Client: What surface does this minibinder cover on its target, the type II toxin-antitoxin system HicB family antitoxin from Bacteroidia?

Consultant: It covers the edge of a beta sheet, the helix beside it and the surrounding loops, a mix of nonpolar and acidic patches. The structures and binding effects we discuss are all computed, not measured.

Client: Here is the target: MKVVKVSEIITEKIMATEVIVRIGRTDNNYAAYVEGLDGFVCTADTFEELKRAVVSGINFHLDGLREDGDPIPEIFESDYSLVYKWEVESLMDYYKGIFTKAALERITGINQTQLGHYAAGRSKPRKQQIIKIEQALHQLGEELCTISF

And the starting binder: QKLTLYEIYNEGRGDVVLFNDAMLKSEEAREILEEIFRLAEEDKPENYEKILELKKKLIKILIEDNKLPPAFEENLVKTKKPGRIKVLRRTIE

Here is the predicted structure of the unmutated complex.
Amino acid sequence: MKVVKVSEIITEKIMATEVIVRIGRTDNNYAAYVEGLDGFVCTADTFEELKRAVVSGINFHLDGLREDGDPIPEIFESDYSLVYKWEVESLMDYYKGIFTKAALERITGINQTQLGHYAAGRSKPRKQQIIKIEQALHQLGEELCTISF
Amino acid sequence: QKLTLYEIYNEGRGDVVLFNDAMLKSEEAREILEEIFRLAEEDKPENYEKILELKKKLIKILIEDNKLPPAFEENLVKTKKPGRIKVLRRTIE
Repeated sequence: MKVVKVSEIITEKIMATEVIVRIGRTDNNYAAYVEGLDGFVCTADTFEELKRAVVSGINFHLDGLREDGDPIPEIFESDYSLVYKWEVESLMDYYKGIFTKAALERITGINQTQLGHYAAGRSKPRKQQIIKIEQALHQLGEELCTISF
Repeated sequence: QKLTLYEIYNEGRGDVVLFNDAMLKSEEAREILEEIFRLAEEDKPENYEKILELKKKLIKILIEDNKLPPAFEENLVKTKKPGRIKVLRRTIE
């Protein structure tokens, strides 16, 4: 009978530096950039393909740096993991083609003029407003997943 | 399925742009990328500022082609002085 040490399990879960990948969407595809790797951009037709393109793109860049003997950016020097987080402004802009302003206000509790400012990039939502948006969208998604006719 | 990746790297500035060939559907976008690569292959310091100007133009075209969200522009076109510009092209299976 094998006994796995708790320290080995914990080590595997804790060791990685988190690298934030910002996700956006257009009518044509998904897009991503990487915080800490200025100028990096990838697109793909699906979210799963986007994640693969980001991994491939980072590895392509890092392989080039190693081949040339150039310094590796600090965020990639140790083990790292990618954390995918949507860019709120880009999502709100995309949603203008799907939801009315009144509908977004109803589900988020945020004034539709303020939501318009987020979508236009005229103001950035504070953490509390981001939480409201995320929770409202999750709740809607849970309801949508119960639909059966 | 083949994926062709293109990289424009501003060495020592931490500024990199990486594209895949799916982003380059318009003829205008392809022509700008080809000019960037041509200028970079000459490896002349007087070309580096021009390459960065073409990169900014390329990003704007990709936004106009609805390949990139408009809000991405701020992160992608930050003003930086040119270092040595490196370009790379690879096809991945």

What is the predicted verdict on L5F/L18Y: tighter, looser or the same binding?

Consultant: About the same, so the start remains the working design. Binder Leu5, in the first strand, rests against target Phe60, while Phe5 finds no steady partner. In the second strand, Tyr18 keeps leucine's contacts with target Phe40, Gly57 and Phe60 and adds a backbone hydrogen bond to Val41.

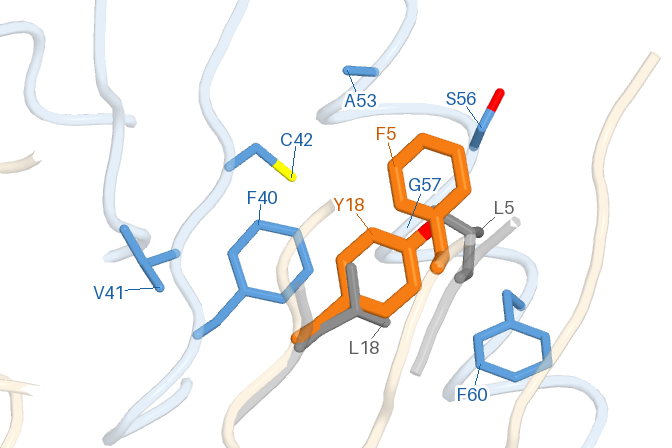
L5F/L18Y near target Phe40, Gly57 and Phe60, with old side chains gray, new ones orange and target residues blue. These views use one predicted model apiece and draw its polar contacts as dashes; some don't hold up in repeat predictions, and the text doesn't count them.

Client: Briefly, V17Q/N66Y and binding?

Consultant: Predicted to impair it severely. Binder Val17 lies against target Gly39, and the binder's loop residue Asn66 makes backbone hydrogen bonds to target Thr26 and Asn28. The variant cannot be placed reliably on the target, so its contacts are unknown, and neither change can be singled out.

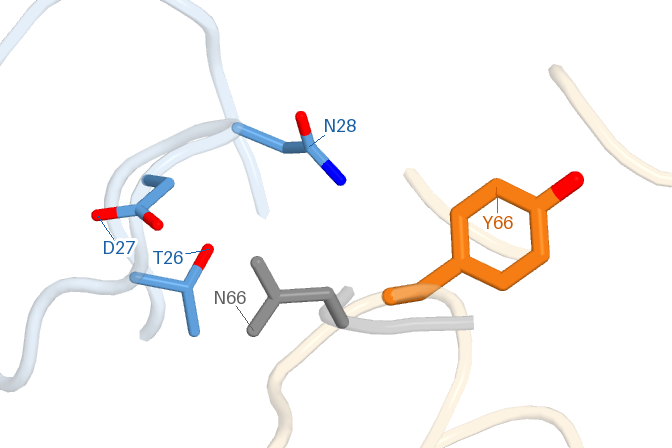
N66Y near target Thr26, Asp27 and Asn28, with the variant laid onto the earlier design's pose.

Client: Quick sanity check on D65N/L76V: gain, loss or wash?

Consultant: A wash, as modelled. Binder Asn65 keeps aspartate's backbone hydrogen bond to target Asn28. In the third helix, Val76 touches target Gly39 and Val41 as leucine does. Binder Asn75 gains a backbone bond with Gly39, while binder Asn66 stops packing against target Thr26.

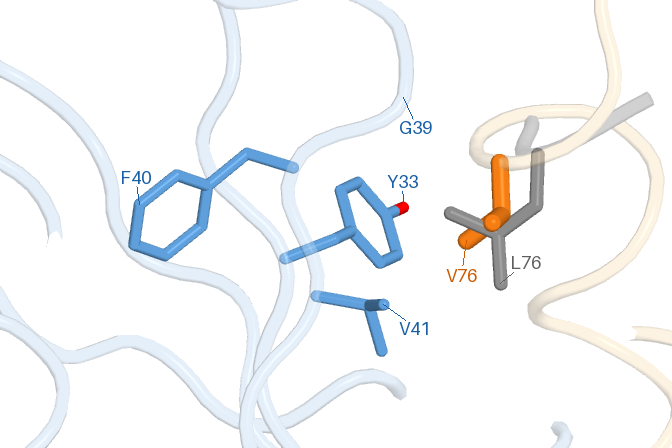
L76V beside target Tyr33, Gly39 and Val41.

Client: Does V16T make this a better binder?

Consultant: No, it is predicted to be much the same. Binder Val16, in the second strand, contacts target Leu37 and His61 and pairs with the backbone of Asp38 and Phe40. Threonine, similarly shaped but polar, hydrogen bonds to His61 and pairs with target Phe40 and Val41. It may simply trade nonpolar contact for polar.

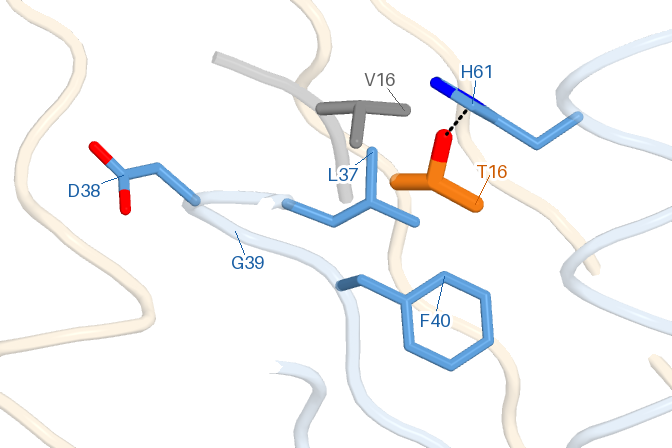
V16T among target Leu37, Phe40 and His61.

Client: Does G14S/L76V help or hurt?

Consultant: It helps predicted binding, and this becomes the working design. Binder loop position 14 only grazes target Asp38, as glycine or serine. Val76 retains leucine's contacts with target Gly39 and Val41, and binder Asn75 again gains its backbone bond with Gly39. Serine may stiffen the loop and valine may let the helix settle closer, but this pair cannot apportion the credit.

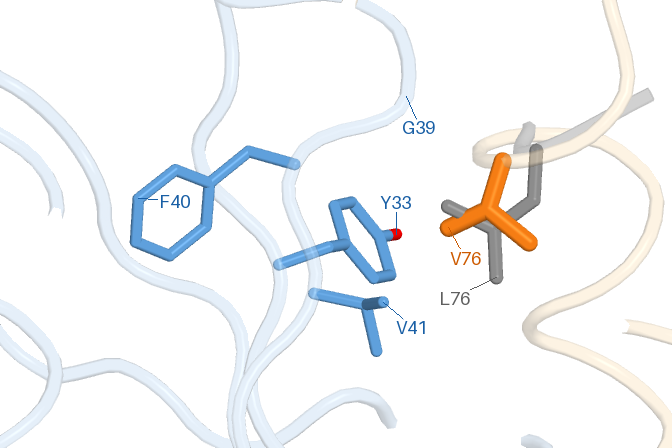
L76V with target Tyr33, Gly39, Phe40 and Val41.

Client: Your verdict on L3I: tighter, looser or the same?

Consultant: About the same in the prediction, so leucine stays. Binder Leu3 only brushes target Ala53 and Ser56, and isoleucine makes no lasting contact. There seems little to lose here.

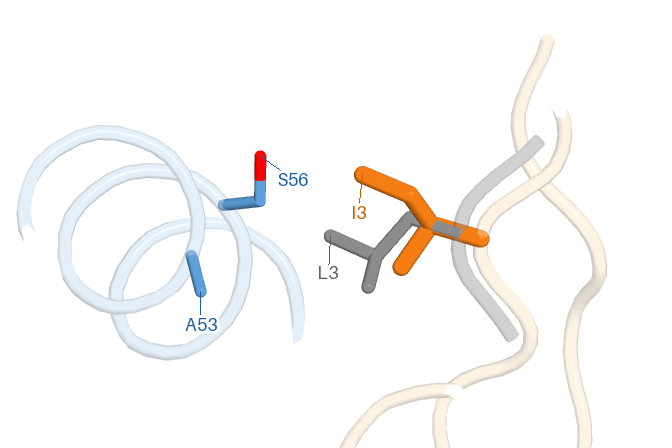
L3I near target Ala53 and Ser56.

Client: In brief, what does D15E do to binding?

Consultant: No real effect is predicted. Binder Asp15 sits in a loop, skimming target Asp38 and Gly39. Glutamate keeps the charge and only skims Asp38, so its extra length apparently finds no use.

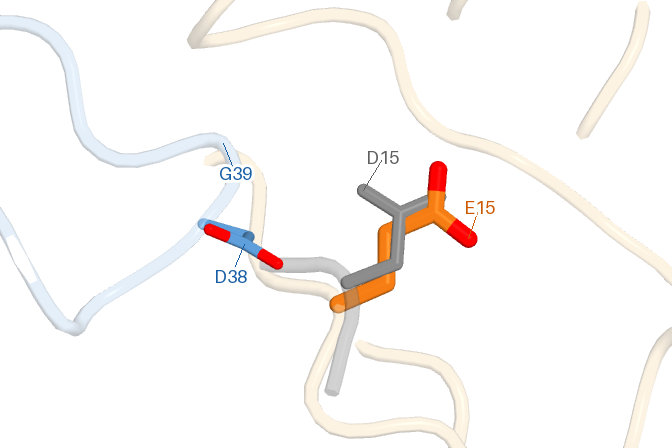
D15E beside target Asp38 and Gly39.

Client: A quick check on L88R: gain, loss or wash?

Consultant: A predicted gain, and it joins the working design. Binder Leu88, in the third strand, leans on target Phe60. Arginine keeps that contact, lies against target Gly64, hydrogen bonds to its backbone and forms a salt bridge with Asp68. Its long hydrocarbon stem probably stands in for leucine while its charged tip reaches the acidic end of the helix.

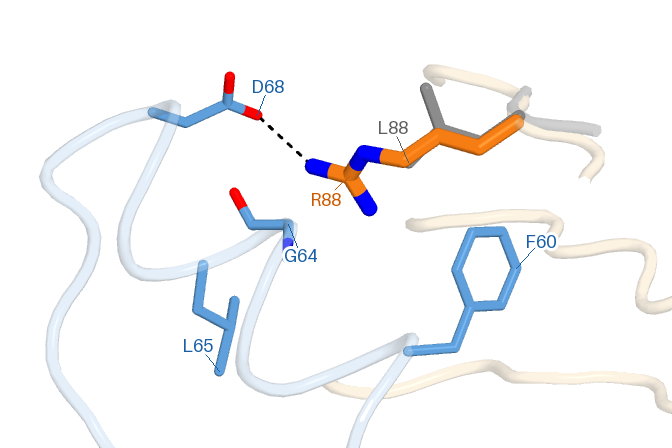
L88R with target Phe60, Gly64 and Asp68.

Client: Does Y9K/L18E make it a better binder?

Consultant: No, a worse one by prediction. Binder Tyr9 covers target His61, Leu65 and Asp70 and hydrogen bonds to Asp70; lysine exchanges that for salt bridges with Asp68 and Asp70. Binder Glu18 keeps target Phe40 and the backbone bond to Val41, but trades Cys42 and Gly57 for Phe60. Lost aromatic packing, a charge in a nonpolar site, or both could be responsible.

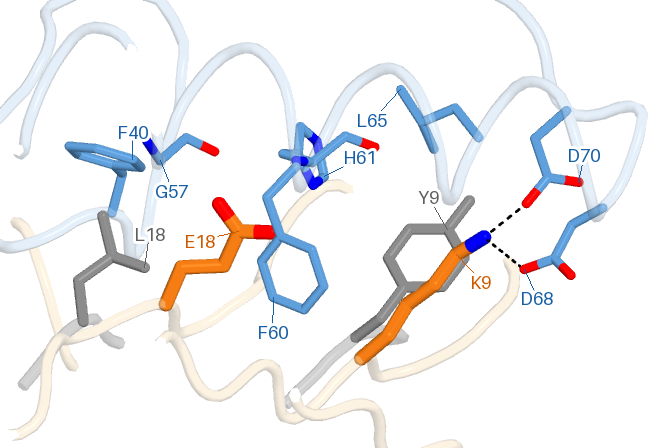
Y9K/L18E with target Phe40, Phe60, His61, Asp68 and Asp70.

Client: Does V76L help or hurt?

Consultant: It hurts modelled binding. This reversal isolates binder position 76, so valine does contribute in the working design, although it brings no net gain alongside D65N. Both side chains touch target Gly39 and Val41, and the contacts do not explain the difference.

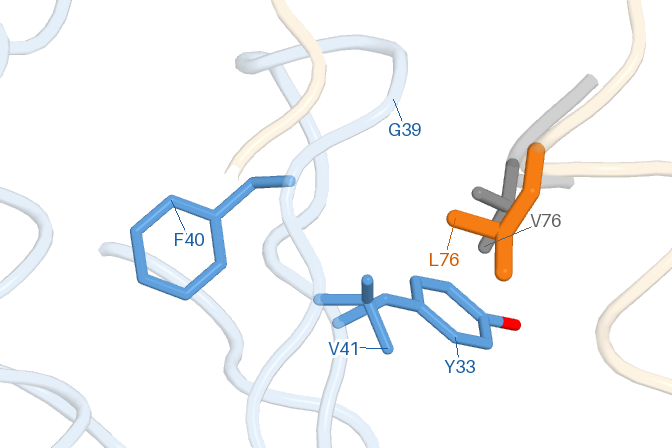
V76L beside target Tyr33, Gly39 and Val41.

Client: Give me a verdict on E7Q: tighter, looser or the same?

Consultant: Computed binding is about the same. Binder Glu7, in the first strand, lies against target Phe60 and His61 and hydrogen bonds to the histidine. Glutamine preserves the Phe60 contact and the hydrogen bond, suggesting that the charge is dispensable.

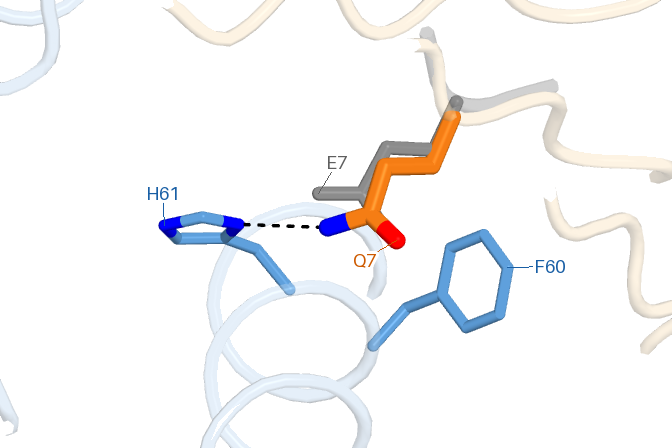
E7Q beside target Phe60 and His61.

Client: Briefly, A71N and binding?

Consultant: Essentially no predicted effect, so alanine stays. Binder Ala71, in the third helix, touches target Glu89. Asparagine does too, and adds a hydrogen bond to the backbone of target Ala119. That bond may merely replace one with water.

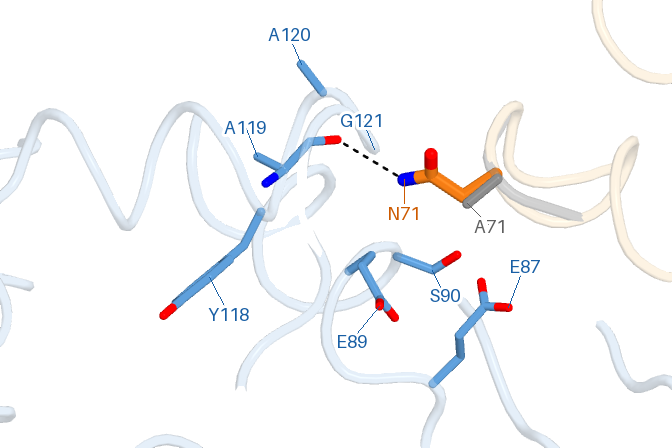
A71N near target Glu89 and Ala119.

Client: Is P70E a gain, a loss or a wash?

Consultant: A predicted loss. Binder Pro70 opens the third helix and rests on target Asp93. Glutamate holds no steady contact, and binder Ala71 loses touch with target Glu89. Proline's rigidity may matter, and an acid is probably unwelcome beside these acidic residues.

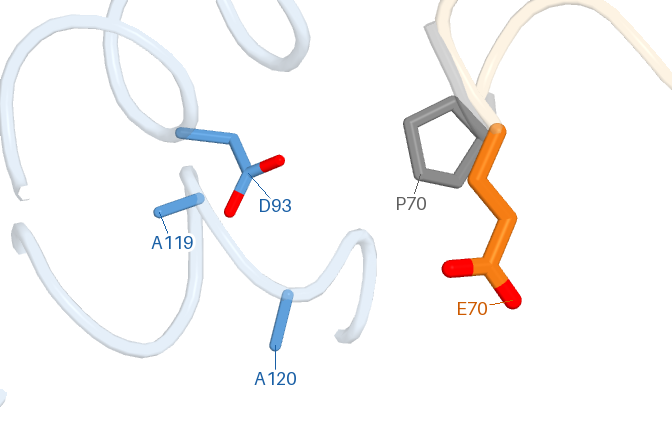
P70E near target Asp93, Ala119 and Ala120.

Client: Does Y6W make this binder better?

Consultant: No, it is expected to bind worse. Binder Tyr6, in the first strand, hardly reaches target Phe60, and tryptophan has no stable target contact. Other contacts shift in both directions, leaving no clear explanation.

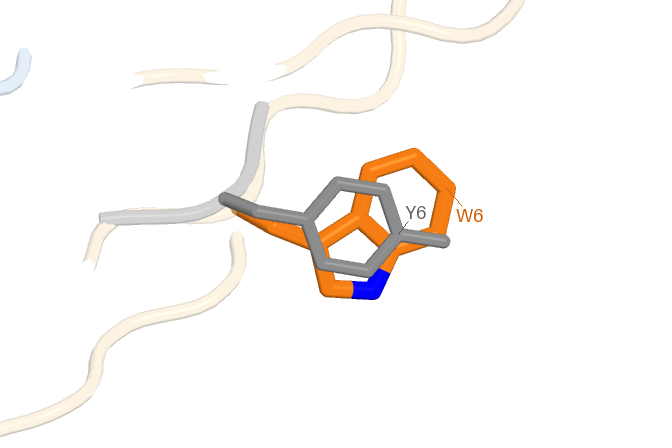
Y6W, with no target residue close enough to be drawn.

Client: Does N20R/N66L help or hurt?

Consultant: It hurts badly in the prediction. Binder Asn20, in a loop, lightly touches target Thr43, whereas arginine forms a salt bridge with target Glu49. Binder Leu66 loses asparagine's backbone bonds to target Thr26 and Asn28, and binder Asp65 loses its bond to Asn28 too. Disrupting that loop is a plausible cause, though Arg20 may share the blame.

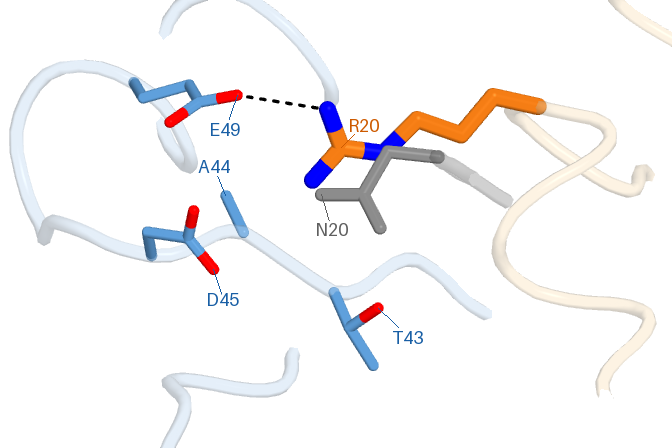
N20R near target Thr43 and Glu49.

Client: And the verdict on N20Y: tighter, looser or the same?

Consultant: Looser, as computed. Where asparagine just reaches target Thr43, tyrosine presses against Cys42 and Ala53 and hydrogen bonds to the backbone of Ala53 and Gly57. However, binder Leu3 loses Ala53, binder Asp15 loses its backbone bond with target Asp38, and binder Ala71 loses target Glu89. Making room for the ring may cost more than its contacts return.

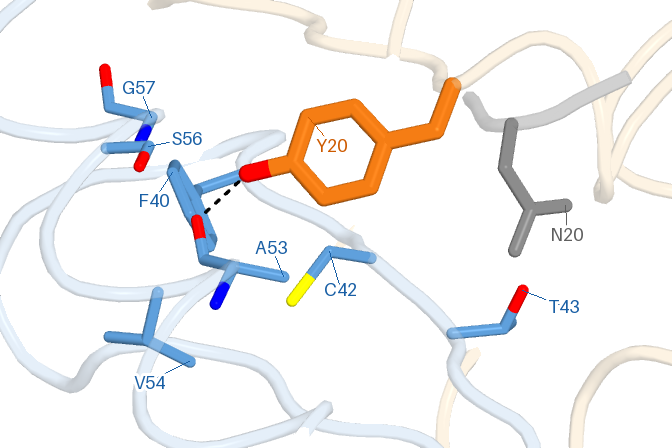
N20Y near target Cys42, Ala53 and Gly57, with the old binder laid onto the new pose.

Client: In short, R90Y and binding?

Consultant: Predicted to impair it. Binder Arg90, in the third strand, lies on target Phe60 and forms a salt bridge with Asp63. Tyrosine keeps the packing but cannot supply the charge, which probably accounts for the loss.

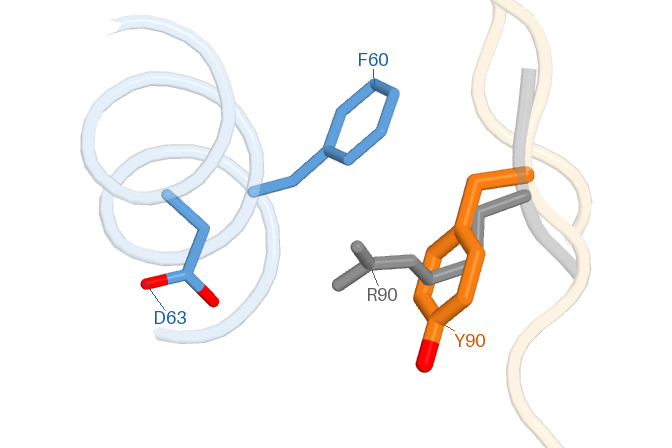
R90Y beside target Phe60 and Asp63.

Client: Which design comes out best overall?

Consultant: The one carrying G14S/L76V/L88R. It is predicted to bind far better than the start, and its interface is modelled with confidence. Its sequence is: QKLTLYEIYNEGRSDVVLFNDAMLKSEEAREILEEIFRLAEEDKPENYEKILELKKKLIKILIEDNKLPPAFEENVVKTKKPGRIKVRRRTIE

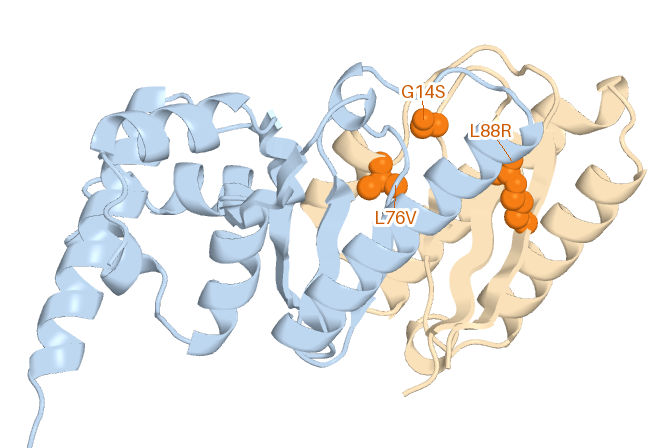
The whole final complex, target pale blue and binder pale orange, with the side chains changed by G14S/L76V/L88R as orange spheres.

Client: So what does this target want from a binder?

Consultant: The predictions favor a strand that pairs with the target's sheet edge at Phe40 and Val41. Binder position 16 accepts valine or threonine, and position 18 suits a bulky, uncharged residue such as leucine. Along the target helix, they favor arginines at binder positions 88 and 90, which cover target Phe60 while reaching Asp68 and Asp63. Binder position 7 supplies a hydrogen bond to target His61, charged or not, with Tyr9 packing alongside.

Across the sheet, the favored design seats binder Phe72 against target Ala31, Tyr33 and Val41, with proline at binder position 70 and valine rather than leucine at 76. It also carries Ser14, whose own contribution is unresolved, and retains Asn66 beside target Thr26 and Asn28. Both variants replacing that asparagine fare far worse, though each includes another change.

The predictions argue against glutamate at binder position 70, tryptophan at 6, tyrosine at 20 or 90, and the Y9K/L18E pair. A new hydrogen bond or salt bridge is no guarantee of better predicted binding; it looks most useful when the existing packing survives with it.